Designing a minibinder against a Mov34/MPN/PAD-1 family protein

The target is a Mov34/MPN/PAD-1 family protein from Chitinophagaceae.

Target sequence: MKFVNKETGLQLIISEELVLKIAGYGINNYPKEFGGLLLGRYTSDNKVVIVEDIILPQKYKSSKYCFERGSEGLKEILELKYNASPSLIYVGEWHTHPDGPADPSRTDIKAMSELANDKNVLITNPVLMILEIRKKDYKMALYFYYTNKLLQYHLSDKRKETIIREDSIDFPIKME

Starting minibinder: SIEEFKREVLDELRRILGDGEEGRELLAQAEREIEAYDEDSDDEEARVAINTIKFYALMMFYLER

The predicted pose of the binder on its target:
Amino acid sequence: MKFVNKETGLQLIISEELVLKIAGYGINNYPKEFGGLLLGRYTSDNKVVIVEDIILPQKYKSSKYCFERGSEGLKEILELKYNASPSLIYVGEWHTHPDGPADPSRTDIKAMSELANDKNVLITNPVLMILEIRKKDYKMALYFYYTNKLLQYHLSDKRKETIIREDSIDFPIKME
Amino acid sequence: SIEEFKREVLDELRRILGDGEEGRELLAQAEREIEAYDEDSDDEEARVAINTIKFYALMMFYLER
């Protein structure tokens, strides 16, 4: 699946299989919020983020209204994923809104702003994936931090074709 | 050039990671890993790899604080 923000030209690639896996975690935790980290890689120009895996939290707080994860064990898992083949790094976060819209809350916006503006973190456009979860259904919205606000990726209407910009990266082009 | 890009990334990492013990260790790791790439490397592949090394080092530094 390919998503684009037309204002910036920034793109996100994620397989349908991974989206369904994430949604499955959200449905299994319904009616509580749940979430984790997004792992992936960037193209050489940093204009395309390829989301390829997730990390689930070891410790977290959740309810119908919030999700807060701890950082316990996170460094070790990130090191393991970095040293894997292919190497995967932090590219963002995901969480669910049970029976609620996939719009970012004020808290979500603040958390992403703090991450993106930290002088020690140069993830220029971290991803925020929010899933609206119902009992048997989900809706997904993909956001990224850009300058001082969250912008949204939208599903591209592109045909089945390989993205040429990433010579060494195989995009998950849907078989349709 | 790849050598210019390596220098730019390492300069940025030195500025951000600082002189603390944790920052020095992360910088040393990044320097060793970036060394694998030179003018004979595929330009696109090398730039992706060097960017990955940079983002990893910065995230690990963020988490250690």

All structures and binding outcomes here came from computational prediction, and none was measured in an experiment.

The first candidate was N51A + L58A + Y62W. In the starting binder, N51 hydrogen-bonded to target N46, L58 lay against target L122, and Y62 touched target L115, D118 and V121. The combination was predicted to impair binding. A58 still reached L122, but A51 made no steady contact and W62 lost D118. The missing polar contacts may have been the cost, and the starting binder remained the best design so far.

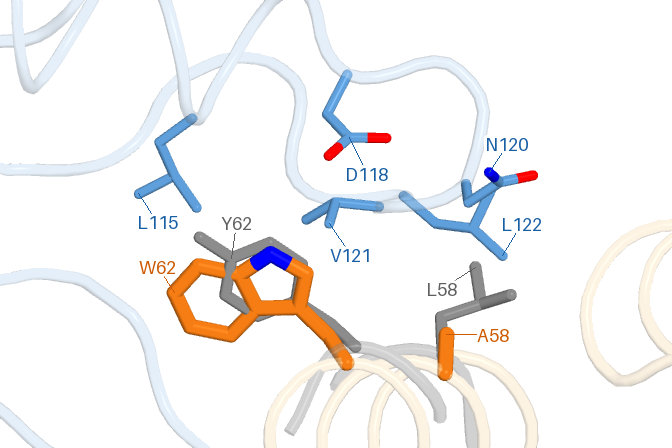
Binder substitutions Y62W and L58A near target L115, D118, V121 and L122, with old side chains gray, new ones orange and target residues blue. Only one of the repeated predictions is pictured each time, with dashes for its possible hydrogen bonds; only those that persist from model to model count as bonds in the text.

Next came E44D + F55W + Y62F. Binder E44 hydrogen-bonded to target S44, F55 rested on target Y42, N46 and I89, and Y62 sat by target L115, D118 and V121. The modelled interface deteriorated. The shorter D44 only grazed S44, W55 traded Y42 and N46 for target L122 and I123, and F62 had no steady partner. Phenylalanine is tyrosine without its hydroxyl, so that group may have helped seat the ring at 62.

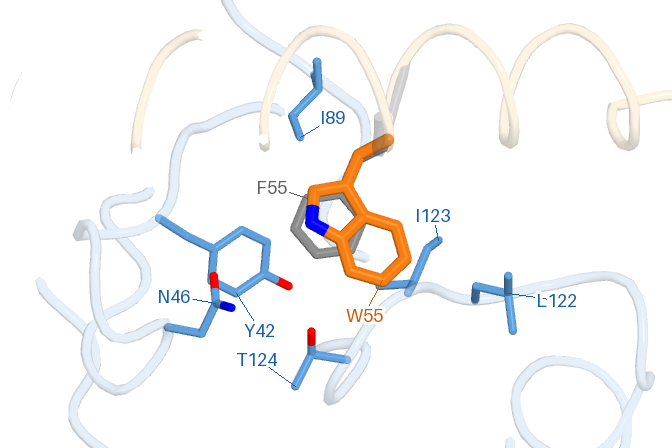
F55W among target Y42, N46, I89, L122 and I123.

E44L + F55A + Y62W changed the same binder residues, which faced target S44, the Y42/N46/I89 patch and the L115/D118/V121 patch, respectively. This was expected to reduce affinity. L44 touched S44 without a hydrogen bond, and A55 hardly reached I89. Although W62 hydrogen-bonded to D118, that probably could not offset the loss of a large ring at 55.

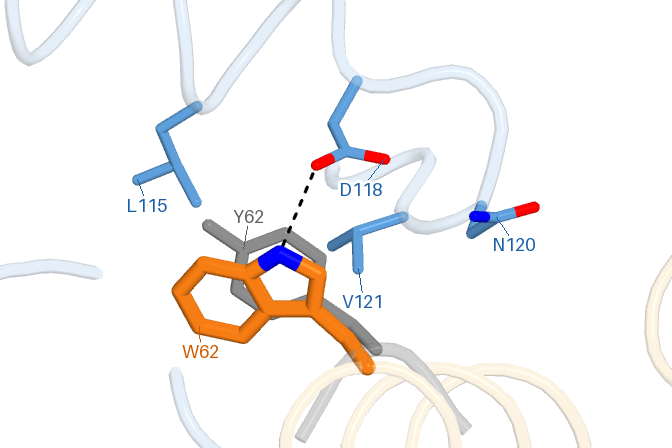
Y62W beside target L115, D118, N120 and V121.

L58E + M59F replaced a binder leucine touching target L122 and a methionine touching target Y90 and I123. The pair was computed to be favorable and became the best design so far. E58 kept L122, F59 lay against Y90 and target L78, and binder E22 gained a salt bridge to target K75. A rigid aromatic ring may have filled this hydrophobic spot better than flexible methionine, though neither substitution was tested alone.

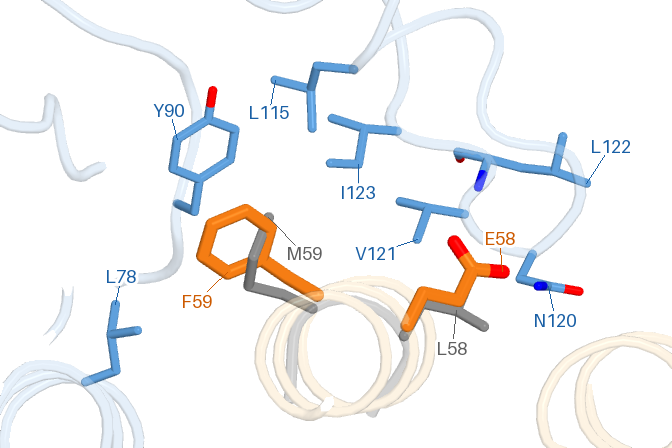
M59F and L58E with target L78, Y90, L122 and I123.

On that new background, T52Y + Y56F altered binder residues that both contacted target Y82 and I89, with Y56 also reaching target E79. It was predicted to impair binding severely. The model could not place the binder reliably, so there were no contacts to interpret. One possibility is that tyrosine was too bulky for the space threonine had occupied.

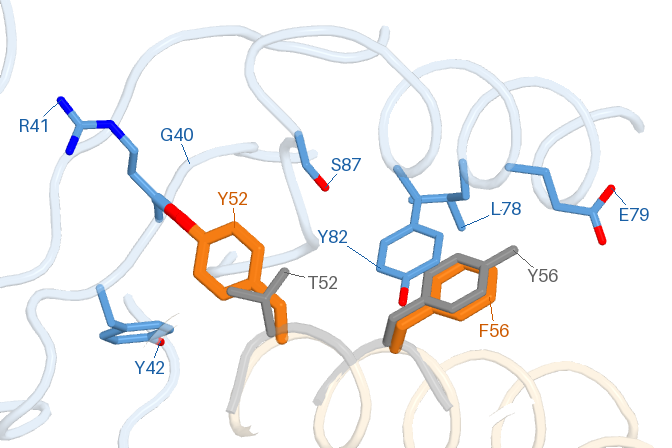
T52Y and Y56F near target Y42, L78, E79 and Y82.

In I16V + F55Y, binder I16 had been touching target N120, and F55 target Y42, N46 and I89. Predicted affinity hardly moved, so neither substitution was kept. V16 retained N120, while Y55 held the old contacts, reached target T124 and hydrogen-bonded to N46. The site appeared to have room for a hydroxyl, although the salt bridge from binder E22 to target K75 disappeared.

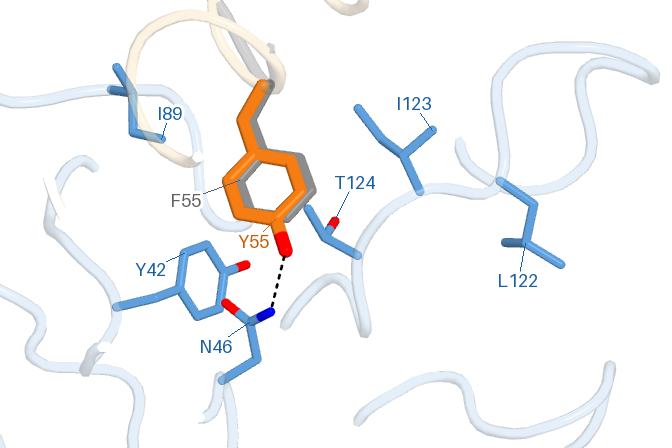
F55Y surrounded by target Y42, N46, I89 and T124.

E44A + L63H removed a binder glutamate next to target S44 and a leucine against target L74. The result was computed to be strongly unfavorable, with no dependable binding arrangement. Polar histidine may have been a poor partner for a target leucine, but the loss of E44 could also have contributed.

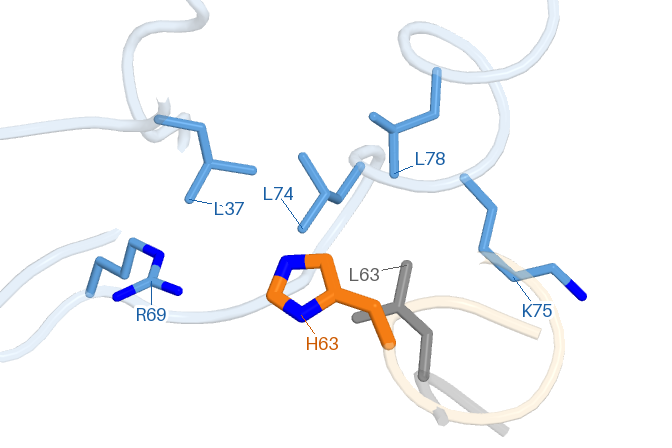
L63H laid onto the earlier design's pose, near target L74, K75 and L78.

Another candidate, I16V + E33I, changed the binder's contact with target N120 and a glutamate that lay against and hydrogen-bonded to target Y82. The modelled interface was about as good as before, and the pair was left behind. V16 still met N120, I33 touched Y82, and binder I53 joined it there. Nonpolar contact with the ring may have made up for the hydrogen bond.

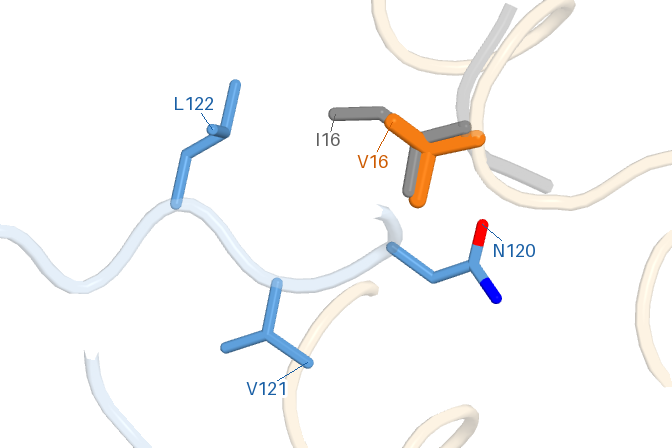
I16V alongside target N120, V121 and L122.

Y56F + E64D trimmed the binder tyrosine on target E79, Y82 and I89 and the glutamate salt-bridged to target K75. Affinity was expected to stay about the same, and the best design so far stood. F56 kept the same partners and D64 kept its salt bridge, though binder E22 lost its own. The hydroxyl at 56 thus seemed dispensable, which pointed to T52Y as the likelier problem in the earlier pair.

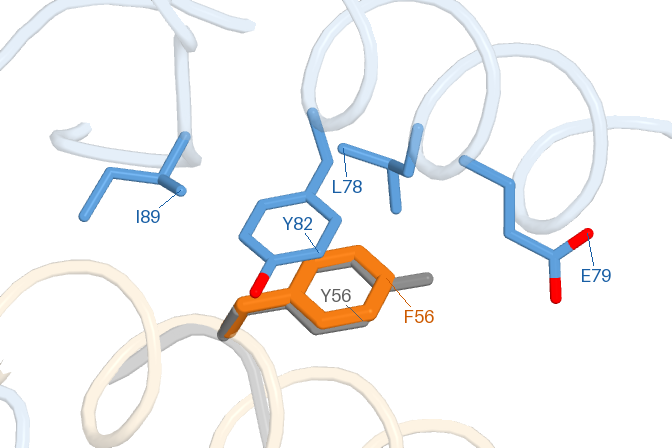
Y56F against target E79, Y82 and I89.

R47F + F55W followed. Binder R47 only brushed target S44, while F55 sat on target Y42, N46 and I89. The substitutions were predicted to impair binding. F47 found no steady partner and W55 had the same neighbors as phenylalanine, so the contacts did not explain the decline.

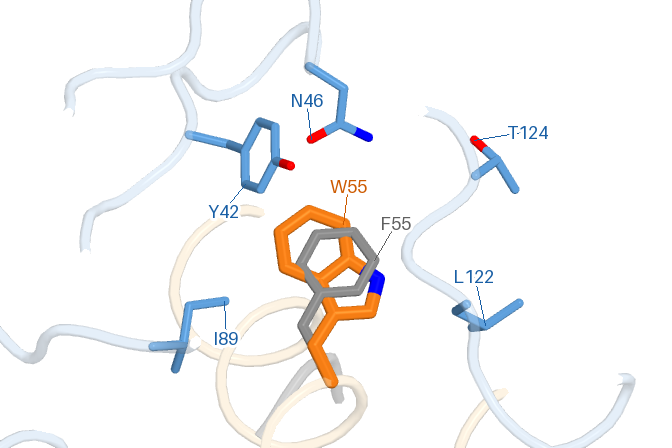
F55W next to target Y42, N46 and I89.

Then came N51Q + F55Y + R65Q. Binder N51 by now only skimmed target S44 and N46, F55 contacted target Y42, N46 and I89, and R65 was marginally near target D118 and N120. The modelled interface improved, making this the best design so far. Q51 hydrogen-bonded to the S44 backbone and to N46, Y55 also bonded to N46, and Q65 stayed peripheral. Glutamine's extra reach plausibly helped it engage this target loop, though the gain belonged to the whole set.

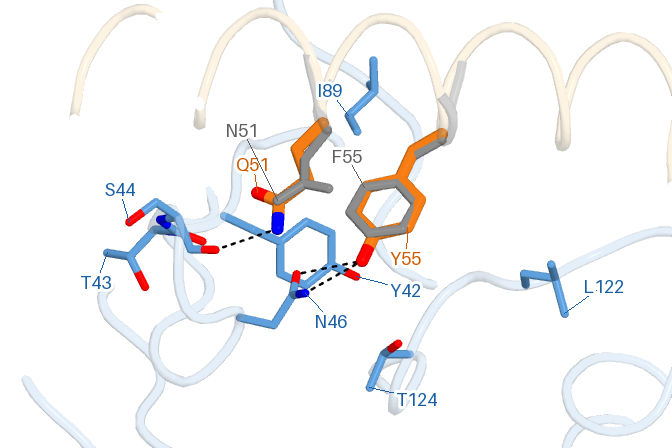
F55Y and N51Q with target Y42, S44, N46 and I89.

L63Y + Q65V replaced the binder leucine on target L74 and the glutamine at the edge of target N120. A large reduction in affinity was expected. Y63 moved to target K75 and L78, and V65 made backbone hydrogen bonds with target R69 and S71. Meanwhile binder E12 lost target L122, and binder I16 and F61 lost N120. The larger ring may have shifted the binder, disturbing more than it added.

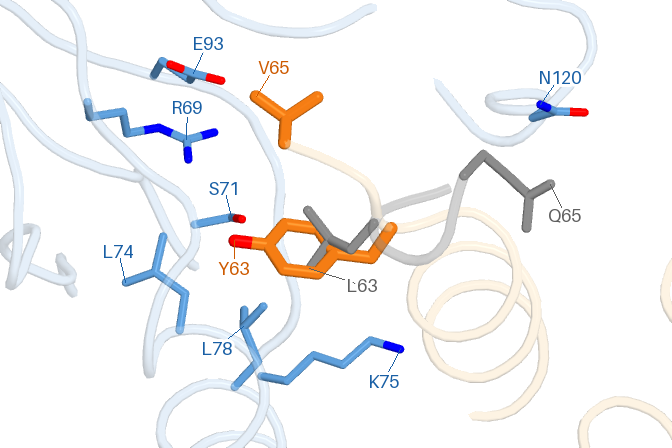
L63Y and Q65V near target R69, S71, L74, K75 and L78.

With E58I + L63Q, the binder residues in question had been touching target L122 and L74, respectively. The pair was computed to be unfavorable. Both new side chains made only glancing contact, and binder E12 and F61 came away from target L122 and N120. Branched isoleucine may have fitted awkwardly, and polar glutamine was probably a weak stand-in for leucine.

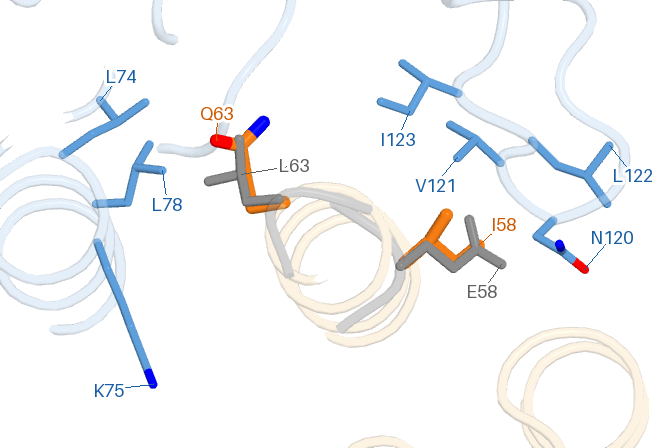
E58I and L63Q with target L74, N120 and L122.

E12R + E33D + V48P involved binder E12 on target L122, E33 hydrogen-bonded to target Y82, and V48 against target S44. The modelled interface deteriorated sharply, leaving the binder's position uncertain. Proline lacks the backbone hydrogen needed within a helix and may have distorted the binder's third helix, which supplied most of the interface. The charge reversal at 12 and the shortening at 33 could not be ruled out.

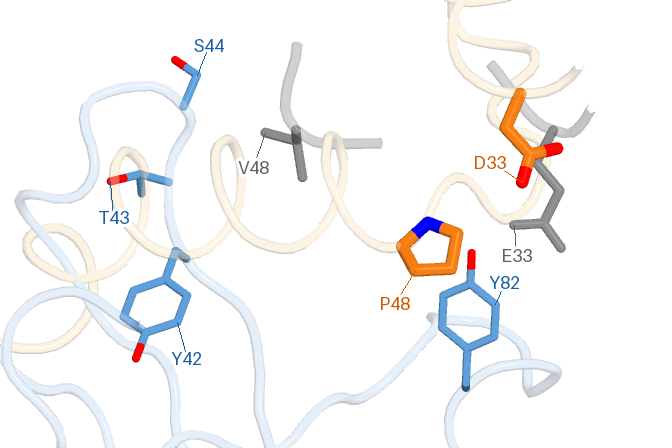
V48P and E33D laid onto the earlier design's pose, near target Y42, S44 and Y82.

I16V + E58A shrank binder I16, then touching target N120 and L122, and E58, also on L122. This was expected to enhance affinity, and it became the best design so far. V16 and A58 both touched L122, binder K54 and Y55 now reached it too, and binder Y62 gained N120. Smaller side chains may have let this target loop nestle closer. I16V had appeared in neutral pairs before, hinting at a role for alanine, although A58 had not rescued the first candidate.

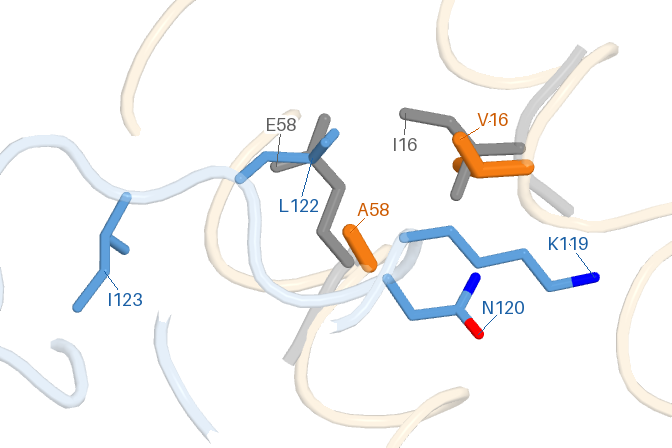
I16V and E58A beside target N120, L122 and I123.

Q51N + A58L restored two starting residues. Binder Q51 had been hydrogen-bonding to target N46 and the backbone of target T43, and A58 touched target L122. The reversal was computed to be unfavorable and was dropped. N51 scarcely reached N46, and while L58 touched L122, binder V16, K54 and Y55 no longer did. That fitted the idea that 51 needed length and 58 needed to leave room.

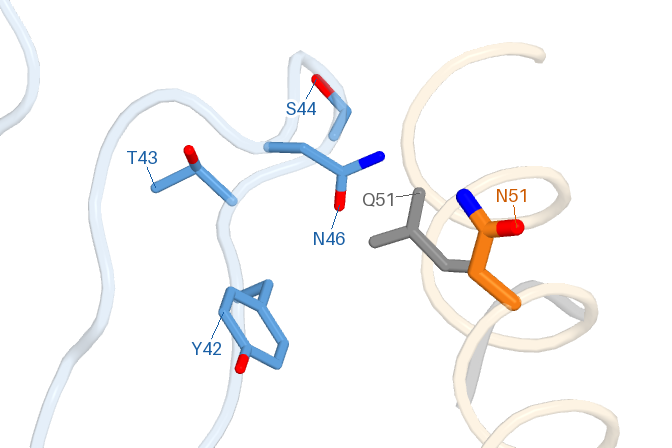
Q51N facing target T43, S44 and N46.

V16T + A58I changed binder residues that both rested on target L122. Binding was predicted to weaken. T16 shifted to target N120 and I58 to target V121, while binder K54 also lost L122. A more polar side chain at 16 and a bulkier one at 58 probably made a poorer seat for that leucine.

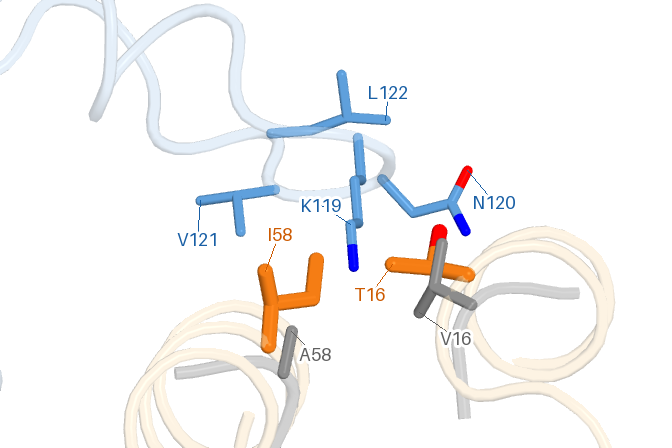
V16T and A58I near target N120, V121 and L122.

Y55L + A58K + F59W altered the middle of the binder's third helix. Y55 touched target Y42, I89, L122 and I123 and hydrogen-bonded to target N46 and T124, A58 met L122, and F59 lay on target L78 and Y90. The combination was computed to be highly unfavorable. L55 lost the hydrogen bonds and L122, and W59 left L78 for target L115 and I123. K58 bonded to the L122 backbone, but that apparently could not repay the disruption around it.

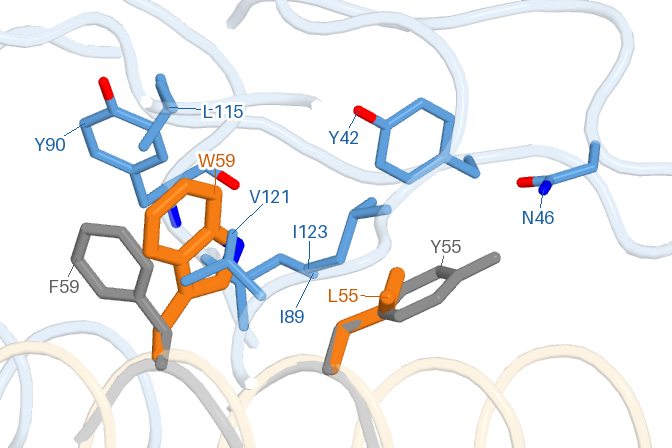
Y55L and F59W among target Y42, N46, I89, Y90, L115 and I123.

The best design overall was the one reached with I16V + E58A. Relative to the start it carried I16V + N51Q + F55Y + L58A + M59F + R65Q. It was predicted to bind far better, with a confidently modelled interface.

Final minibinder: SIEEFKREVLDELRRVLGDGEEGRELLAQAEREIEAYDEDSDDEEARVAIQTIKYYAAFMFYLEQ

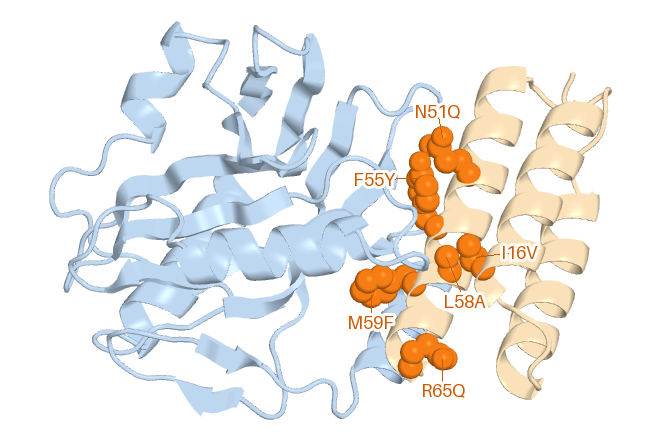
The final complex, with the target pale blue, the binder pale orange and side chains that differ from the start as orange spheres.

For this target, the predictions favored a helix bearing moderately sized aromatic rings, with polar contacts alongside. The preferred binder residues were tyrosine at 55, covering target Y42 and I89 and bonding to N46 and T124, phenylalanine at 59 against target L78 and Y90, and tyrosine at 62 by target L115, D118 and V121. Either tyrosine or phenylalanine served at 56, against target Y82. Glutamine at 51 reached the target loop around N46, leucine at 63 suited target L74, and an acidic residue at 64 paired with target K75. Around target L122, the predictions favored small nonpolar side chains, with alanine at 58 and valine at 16.

The predictions argued against tryptophan at binder positions 55, 59 and 62, removing the ring at 55, polar or larger replacements at 63, a bulky ring at 52, renewed bulk at 58 and proline at 48. Because every candidate combined substitutions, these preferences are inferences, best supported where a position was varied repeatedly.